A phenylalanine on a helix of msgA, a virulence protein from Enterobacteriaceae, gives this site its character. Around its ring lie other nonpolar side chains, a run of glutamates and a neighboring pair of strands. The binder is an antibody Fv.

Target sequence: MFVELVYDKRNVDGLVGAREIILAELTKRVHQIFPDAEVRVKPMQANGLNSDASKSDREKLNRMLEEMFEDANMWLVND

Starting design: VH: QVQLVQSGAEVKKPGASVKVSCKAFGYIFMFGYIHWVRQAPGQGLEWVGWIWAFLGTTNYAQKFQGRVTMTRDTSISTAYMELSRLRSDDTAVYYCARSQKRRGGLDIWGQGTMVTVSS VL: DIQMTQSPSSVSASVGDRVTIACRASESISNYLNWYQQRPGKAPQLLIYAASSLQSGVPSRFSGSGSGTDFTLTINSLQPEDFATYYCQQSYEYPSTFGGGTKLEIK

Modelled complex:
């Protein structure tokens, strides 16, 4: 299984180390559900969540992503 | 500072469409939700729908289903609400408002956009 | 849809008074109840979220309580700036719904 987050880099302009911080948090959260998943991030000019997961597993990933973004003020502060 | 800035007032005839914009400043737009709430003159608040800025997924109040379209452009941190087949009882101030959580409170509000529908 | 019934529709009070505003949901919404203040000609502002959590920058004379179906906003020791309209909102399920509002006026 792979999980790839594509995110609009223009939304994080000026945030030092944004790619690495996002990858670390995404990897942590994905591995809580799917411990063996390959996790990638791509800063681009688009938004998406790409995966070879089943429909039901993609819904789990989507709910995880909502929670991750809801908590952004906790993990995006370079701790 | 965090703020939402909306497009200017609109005057429309019945049957027309209106598209209101809401530009976000001071936070990472793709992480949040933009809600649209309207208020007819002298009346209370009515929830129209929301859009999740990251994927552009939406949820609309049943009353507006089929007449409202919510979109966003993350390149300019802007959300849009388009309401079609306007009628006189659509006359209201339309607010955009942010929530950080899908079930959270609306912690930042735009200034409102007056939409007047008259013959 | 979950209906929100807000009472009273208006209240007249003096500076220094304690005011209580009620909000009732037609079915359980757990603690997903938010309170807003709206001054004339202005956008609403969040006061209370999650039934009882005070939004940053809101004075401590505002408090919220309740869970399930019955909720209360309390304003202790009213100040002149508190004369406004107050709305509750459920954010438990979508479509989200607001109460009808409570107008707080100077006696």
């Amino acid at each position: 299984m792979f999980v790839e987050l594509v995110y609009d880099k223009r939304n994080v302009d000026g945030l030092v180390g944004a790619r690495e911080i996002i990858l670390a948090e995404l990897t942590k959260r994905v591995h809580q559900i799917f411990p063996d998943a390959e996790v990638r991030v791509k800063p681009m000019q688009a938004n998406g969540l790409n995966s070879d997961a089943s429909k039901s597993d993609r819904e789990k990933l989507n709910r995880m992503l909502e929670e991750m973004f809801e908590d952004a003020n906790m993990w995006l502060v370079n701790d | 500072q965090v703020q939402l800035v909306q497009s200017g007032a609109e005057v429309k005839k019945p049957g027309a469409s209106v598209k209101v914009s809401c530009k976000a400043f001071g936070y990472i737009f793709m992480f949040g939700y933009i809600h649209w709430v309207r208020q007819a003159p002298g009346q209370g608040l009515e929830w129209v729908g929301w859009i999740w800025a990251f994927l552009g997924t939406t949820n609309y109040a049943q009353k507006f289903q089929g007449r409202v379209t919510m979109t966003r452009d993350t390149s300019i941190s802007t959300a849009y609400m388009e309401l079609s087949r306007l009628r006189s009882d659509d006359t209201a101030v339309y607010y955009c408002a942010r929530s950080q959580k899908r079930r959270g409170g609306l912690d930042i509000w735009g200034q409102g956009t007056m939409v007047t529908v008259s013959s | 849809d979950i209906q929100m019934t807000q009472s009273p529709s208006s209240v007249s009070a003096s500076v220094g008074d304690r005011v209580t505003i009620a909000c009732r949901a037609s079915e359980s919404i757990s603690n997903y109840l938010n309170w807003y203040q709206q001054r004339p000609g202005k956008a609403p502002q969040l006061l209370i979220y999650a039934a009882s959590s005070l939004q940053s920058g809101v004075p401590s004379r505002f408090s919220g309580s309740g869970s399930g179906t019955d909720f209360t906003l309390t304003i202790n020791s009213l100040q002149p700036e508190d004369f406004a309209t107050y709305y509750c909102q459920q954010s438990y399920e979508y479509p989200s719904t607001f109460g009808g509002g409570t107008k707080l006026e100077i006696k």

Every structure here is modeled, and every verdict on binding is a prediction drawn from those models, not a measurement. H: and L: mark the antibody's heavy and light chains, each numbered sequentially, and residues without a prefix belong to the target. Each mutant is made from, and compared with, the best design so far, called the template.

At the start, H:Phe31, H:Trp52 and H:Phe54 gather around Phe69. H:Ile28 and H:Met30 lie against Asn11, framework residue H:Thr74 hydrogen-bonds to Asp8 and Asn47, and CDR-H3 faces Glu66 and Glu70.

The H:R102F mutant should bind the target less tightly than the template. H:Arg102, in CDR-H3, forms a salt bridge with Glu66 and a backbone hydrogen bond to Glu70. Phenylalanine keeps only the backbone bond, so the lost charge pairing is the likely cost.

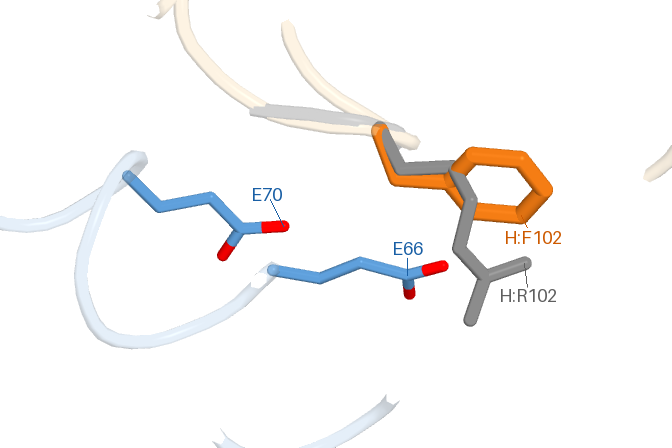
H:R102F beside Glu66 and Glu70, with the old side chain gray, the new one orange and target residues blue. In every panel, a dashed line is a polar contact in that particular model; the description keeps to bonds found in a majority of the models.

The H:R102P mutant's affinity is estimated to be far lower than the template's. No reliable pose emerges. Proline removes the charge that meets Glu66 and also restricts the backbone, which may distort the loop.

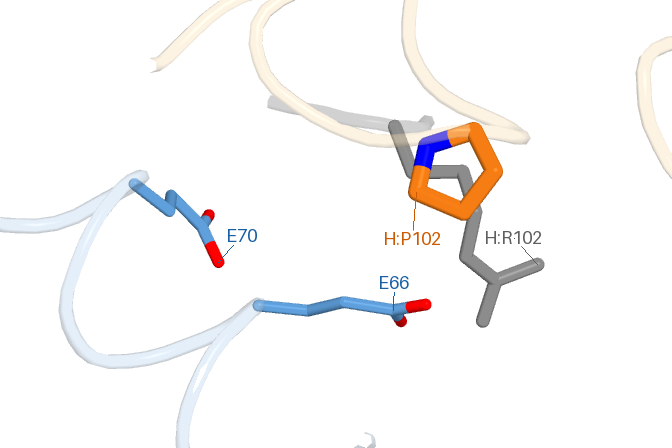
H:R102P with Glu66 and Glu70.

H:R102Y probably impairs binding severely. Tyrosine cannot replace the salt bridge either, but without a dependable model of the complex it is unclear why it fares worse than phenylalanine. H:Arg102 stays.

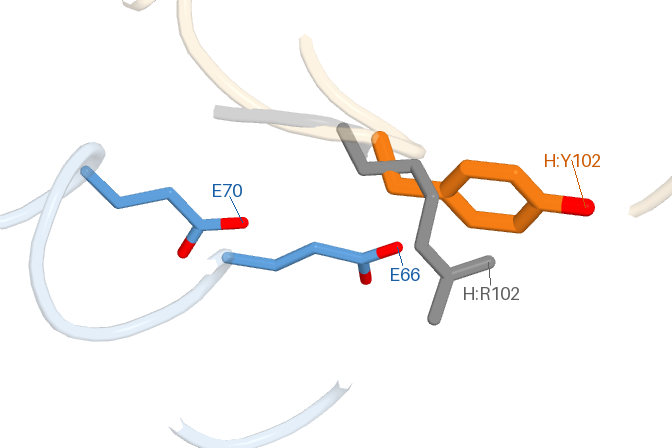
H:R102Y with Glu66 and Glu70.

Calculations indicate that H:L55F favors complex formation. In CDR-H2, leucine only grazes Gly48, whereas phenylalanine rests against Gly48, Leu49 and Leu65. H:Met30 also gains contact with Asp8, while H:Phe54 leaves Leu65 and H:Arg102 loses its backbone bond to Glu70. Covering the nonpolar patch with a broad ring appears to outweigh those losses, and this mutant becomes the template.

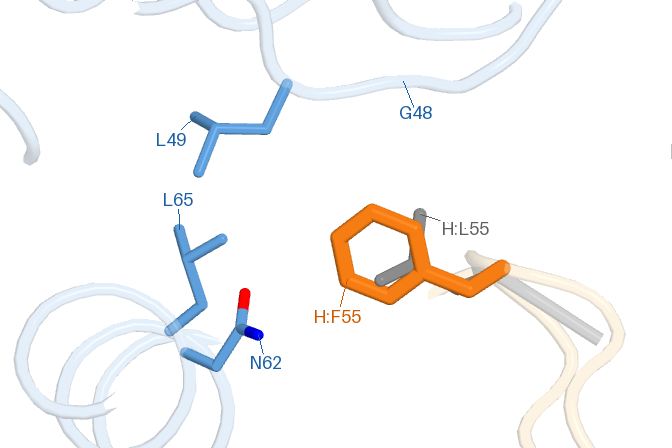
H:L55F with Gly48, Leu49, Asn62 and Leu65.

H:F31L, placed in the template, is predicted to weaken binding sharply. H:Phe31, in CDR-H1, nestles among Phe69, Ala72, Trp75 and Leu76. Leucine gives no settled pose, which suggests that hydrophobicity alone cannot stand in for the ring's size and flat face.

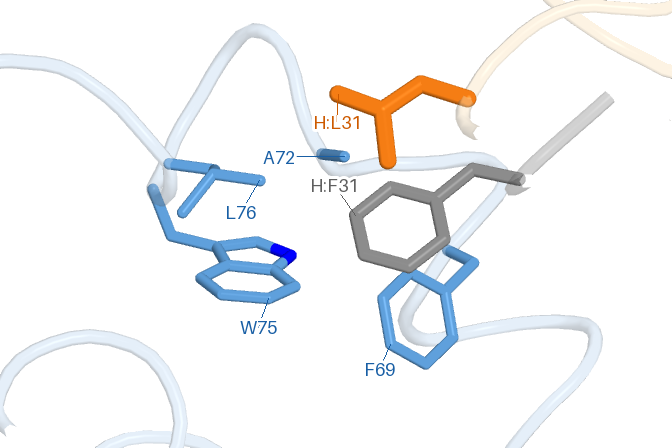
H:F31L with Phe69, Ala72, Trp75 and Leu76.

The modeled interface after H:F31Y is plausibly much less stable. The ring is retained, yet the antibody cannot be placed with any certainty. The added hydroxyl may be costly to bury among nonpolar neighbors.

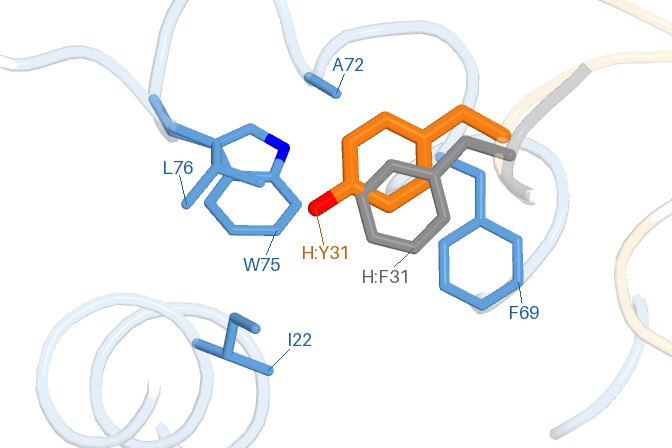
H:F31Y laid onto the template's pose, with Ile22, Phe69, Ala72, Trp75 and Leu76.

The H:M30K mutant is expected to bind less tightly than the template. In CDR-H1, methionine lies along Tyr7, Asp8 and Asn11, and lysine trades this packing for a hydrogen bond to the Asn11 backbone. The pose shifts, bringing H:Tyr33 to Glu70 but taking H:Phe31 off Phe69 and H:Phe54 off Leu5. A charged tip seems a poor exchange for methionine's fit.

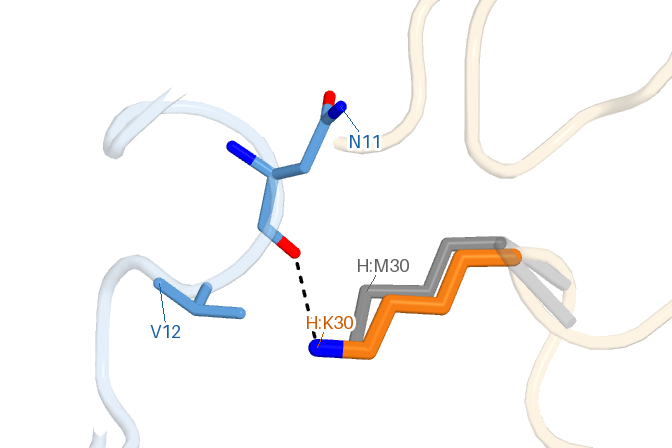
H:M30K with Asn11 and Val12, the old binder laid onto the new pose.

The affinity of H:F54V is estimated to fall far below the template's. H:Phe54, in CDR-H2, spans Leu5, Tyr7, Asn47, Gly48 and Phe69, linking the strands to the helix. Valine retains Asn47 and Phe69 but appears too short to reach the rest, and H:Met30 loses its backbone bond to Asn11.

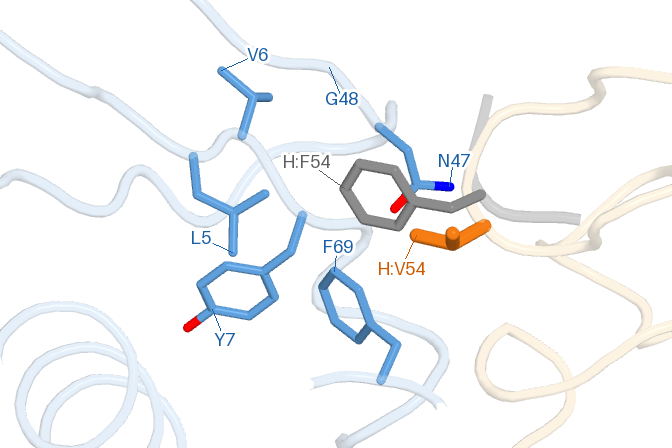
H:F54V with Leu5, Tyr7, Asn47, Gly48 and Phe69.

H:F54Y probably impairs binding in the model. Tyrosine preserves the ring's contacts and adds hydrogen bonds to the backbone of Val6 and Gly48, so lost contacts do not explain the result. The new bonds may fail to repay the cost of stripping water from the hydroxyl.

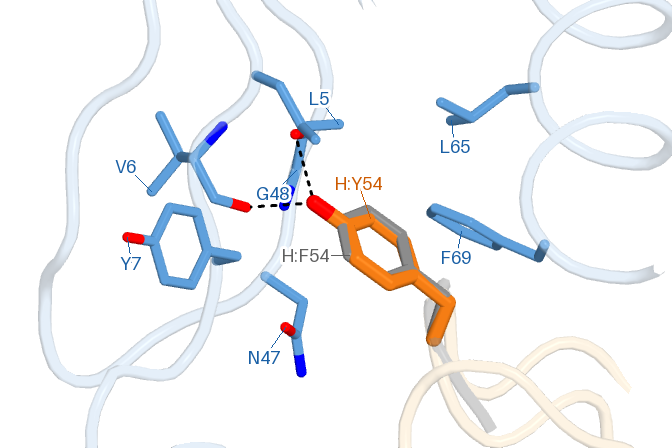
H:F54Y with Leu5, Val6, Tyr7, Gly48 and Phe69.

Calculations indicate that H:F31V strongly disfavors complex formation. No trustworthy pose is found. Like leucine, valine presumably leaves too much of the space between Phe69 and Trp75 empty.

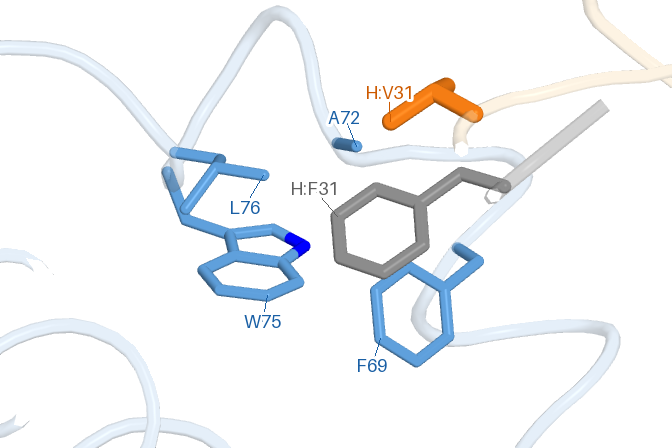
H:F31V with Phe69, Ala72, Trp75 and Leu76.

H:F31W, introduced into the template, shifts predicted binding unfavorably. Tryptophan keeps phenylalanine's partners and reaches Ile22, while H:Met30 gains Asn47 and H:Ile28 slips off Val12. The setback is milder than with leucine, valine or tyrosine, consistent with a pocket that prefers a largely nonpolar ring but takes extra bulk at a price.

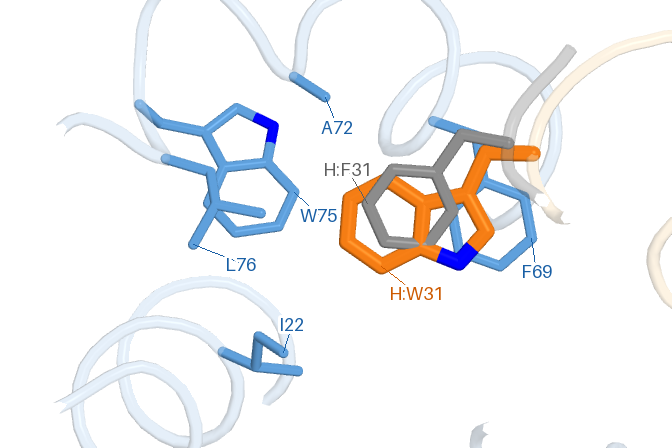
H:F31W with Ile22, Phe69, Ala72, Trp75 and Leu76.

The modeled interface after L:Y94D is plausibly more stable. Neither tyrosine nor aspartate at this CDR-L3 position makes lasting contact with the target, so the contacts offer no explanation. The swap joins H:L55F in the template.

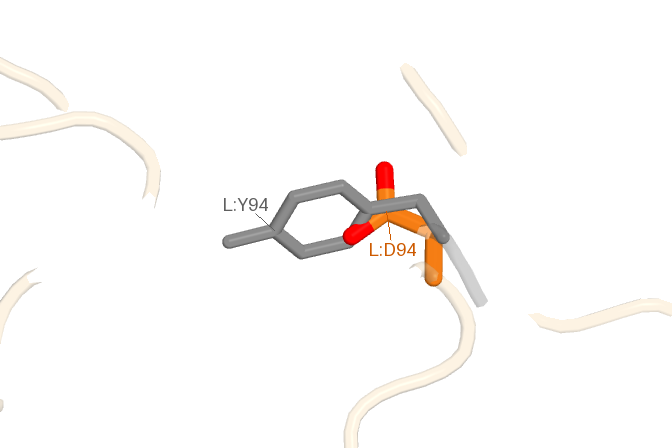
L:Y94D, with no target residue near enough to be drawn.

The H:W52S mutant is expected to bind far less tightly than the template. The CDR-H2 tryptophan leans on Glu66 and Phe69, while serine has no persistent partner. H:Phe54 and H:Phe55 both lose Gly48, suggesting that the large ring also supports its neighbors. A new salt bridge from H:Lys101 to Asp71 does not rescue the design.

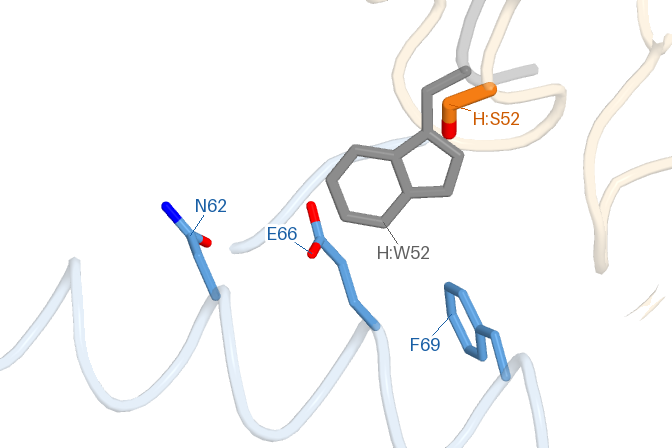
H:W52S with Asn62, Glu66 and Phe69.

The H:M30F mutant's affinity is estimated to be lower than the template's. Phenylalanine keeps methionine's contacts and adds Val12 and Phe69, but H:Trp52 loses its own hold on Phe69. With further contacts gained elsewhere, the cause is uncertain; a rigid ring may fit less comfortably than a flexible, uncharged chain.

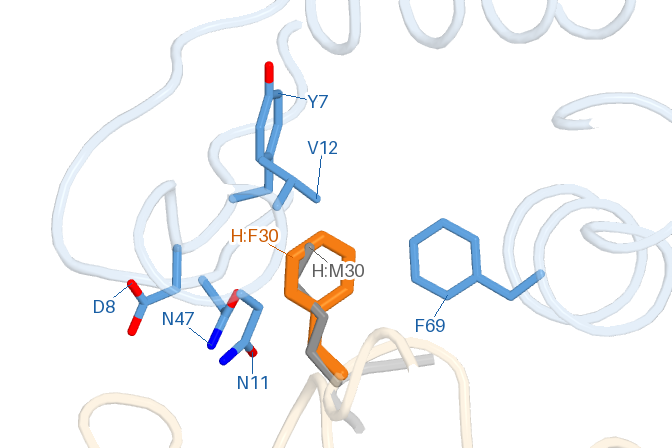
H:M30F with Tyr7, Asp8, Asn11, Val12 and Phe69.

H:Q100Y probably improves binding, according to the model. In CDR-H3, glutamine merely brushes Glu70 and Asn73, whereas tyrosine settles against Phe69 and Glu70. H:Trp52 exchanges Phe69 for Asn62, H:Ser75 loses a backbone bond to Asp8, H:Lys101 stops packing against Glu70, and H:Arg102 comes near the like-charged Arg63. The new aromatic packing seems to outweigh any cost of these changes, and the swap is carried forward.

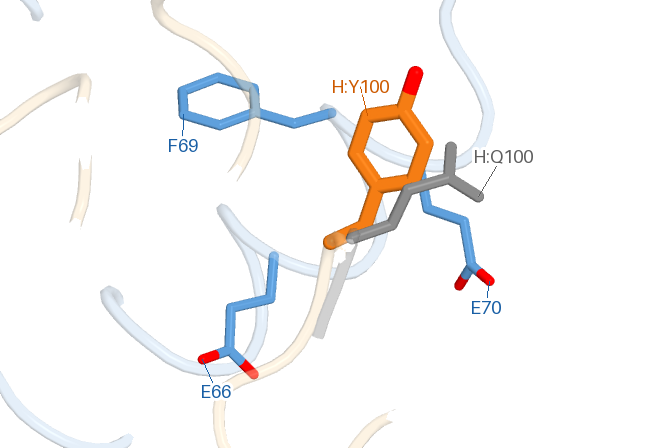
H:Q100Y with Glu66, Phe69 and Glu70, the old binder laid onto the new pose.

Calculations indicate that H:F54R strongly disfavors complex formation. The mutant has no well-defined pose. Arginine would bring a charge into the space lined by Leu5, Tyr7 and Phe69, probably a harsher mismatch than tyrosine's hydroxyl.

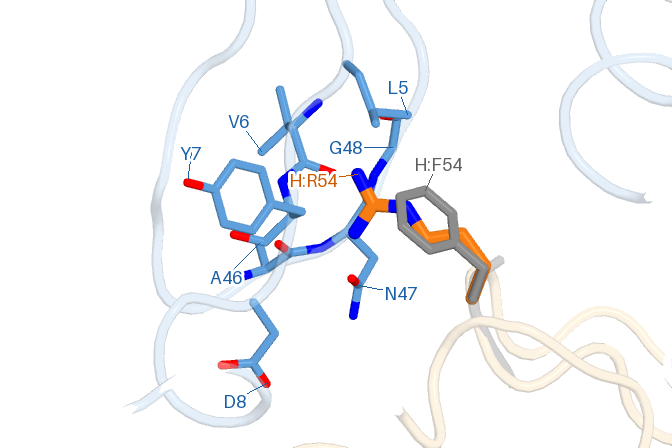
H:F54R laid onto the template's pose, with Leu5, Val6, Tyr7, Asp8, Asn47 and Gly48.

H:Y33W, set into the template, brings a large unfavorable shift in predicted binding. H:Tyr33, in CDR-H1, both rests on Glu66 and hydrogen-bonds to it. Tryptophan touches Glu66 and Glu70 without that bond, and H:Tyr100 moves off Phe69 and Glu70 to Asn73. The larger ring thus appears to forfeit a polar contact and displace a useful neighbor.

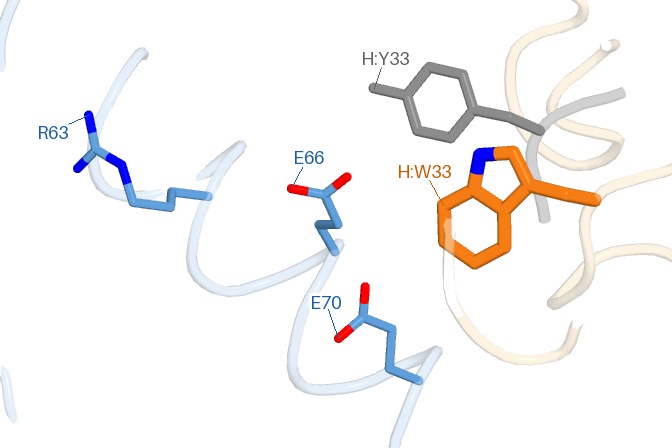
H:Y33W with Arg63, Glu66 and Glu70.

The best design overall carries H:L55F, L:Y94D and H:Q100Y. It is predicted to bind far better than the starting antibody, and its interface is modeled with confidence.

Final design: VH: QVQLVQSGAEVKKPGASVKVSCKAFGYIFMFGYIHWVRQAPGQGLEWVGWIWAFFGTTNYAQKFQGRVTMTRDTSISTAYMELSRLRSDDTAVYYCARSYKRRGGLDIWGQGTMVTVSS VL: DIQMTQSPSSVSASVGDRVTIACRASESISNYLNWYQQRPGKAPQLLIYAASSLQSGVPSRFSGSGSGTDFTLTINSLQPEDFATYYCQQSYEDPSTFGGGTKLEIK

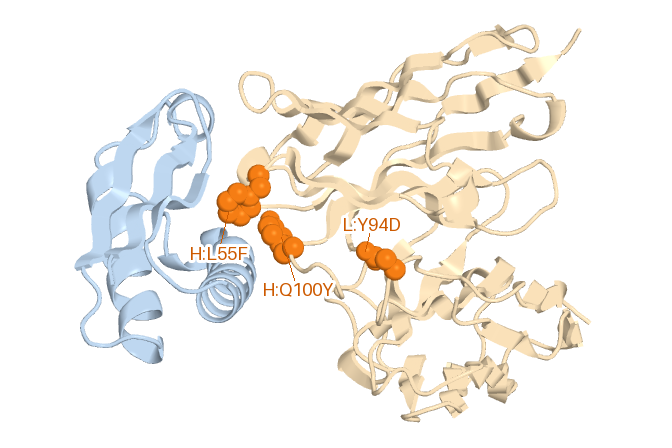
The final complex, with the target pale blue, the binder pale orange and side chains that differ from the start as orange spheres.

The predictions favor a binder that covers Phe69 and its nonpolar surroundings with well-fitted aromatic rings: H:Phe31 toward Ala72 and Trp75, H:Phe54 toward Leu5 and Tyr7, H:Phe55 over Leu49 and Leu65, and H:Tyr100 against Phe69 and Glu70. Beside Tyr7 and Asn11, flexible H:Met30 is preferred to lysine or phenylalanine.

Along the acidic stretch of the helix, they favor the bulk of H:Trp52, the hydrogen-bonding H:Tyr33 and, over the replacements tried, H:Arg102, although its original salt bridge is absent from the final model. L:Asp94 is preferred to tyrosine without an evident structural reason. The swaps to avoid are those that shrink H:Phe31, H:Trp52 or H:Phe54, add a hydroxyl to either of those phenylalanines, put a positive charge at H:30 or H:54, or enlarge H:Phe31 or H:Tyr33 to tryptophan. On this surface, extra contacts alone do not ensure better predicted binding; size and polarity must also suit the site.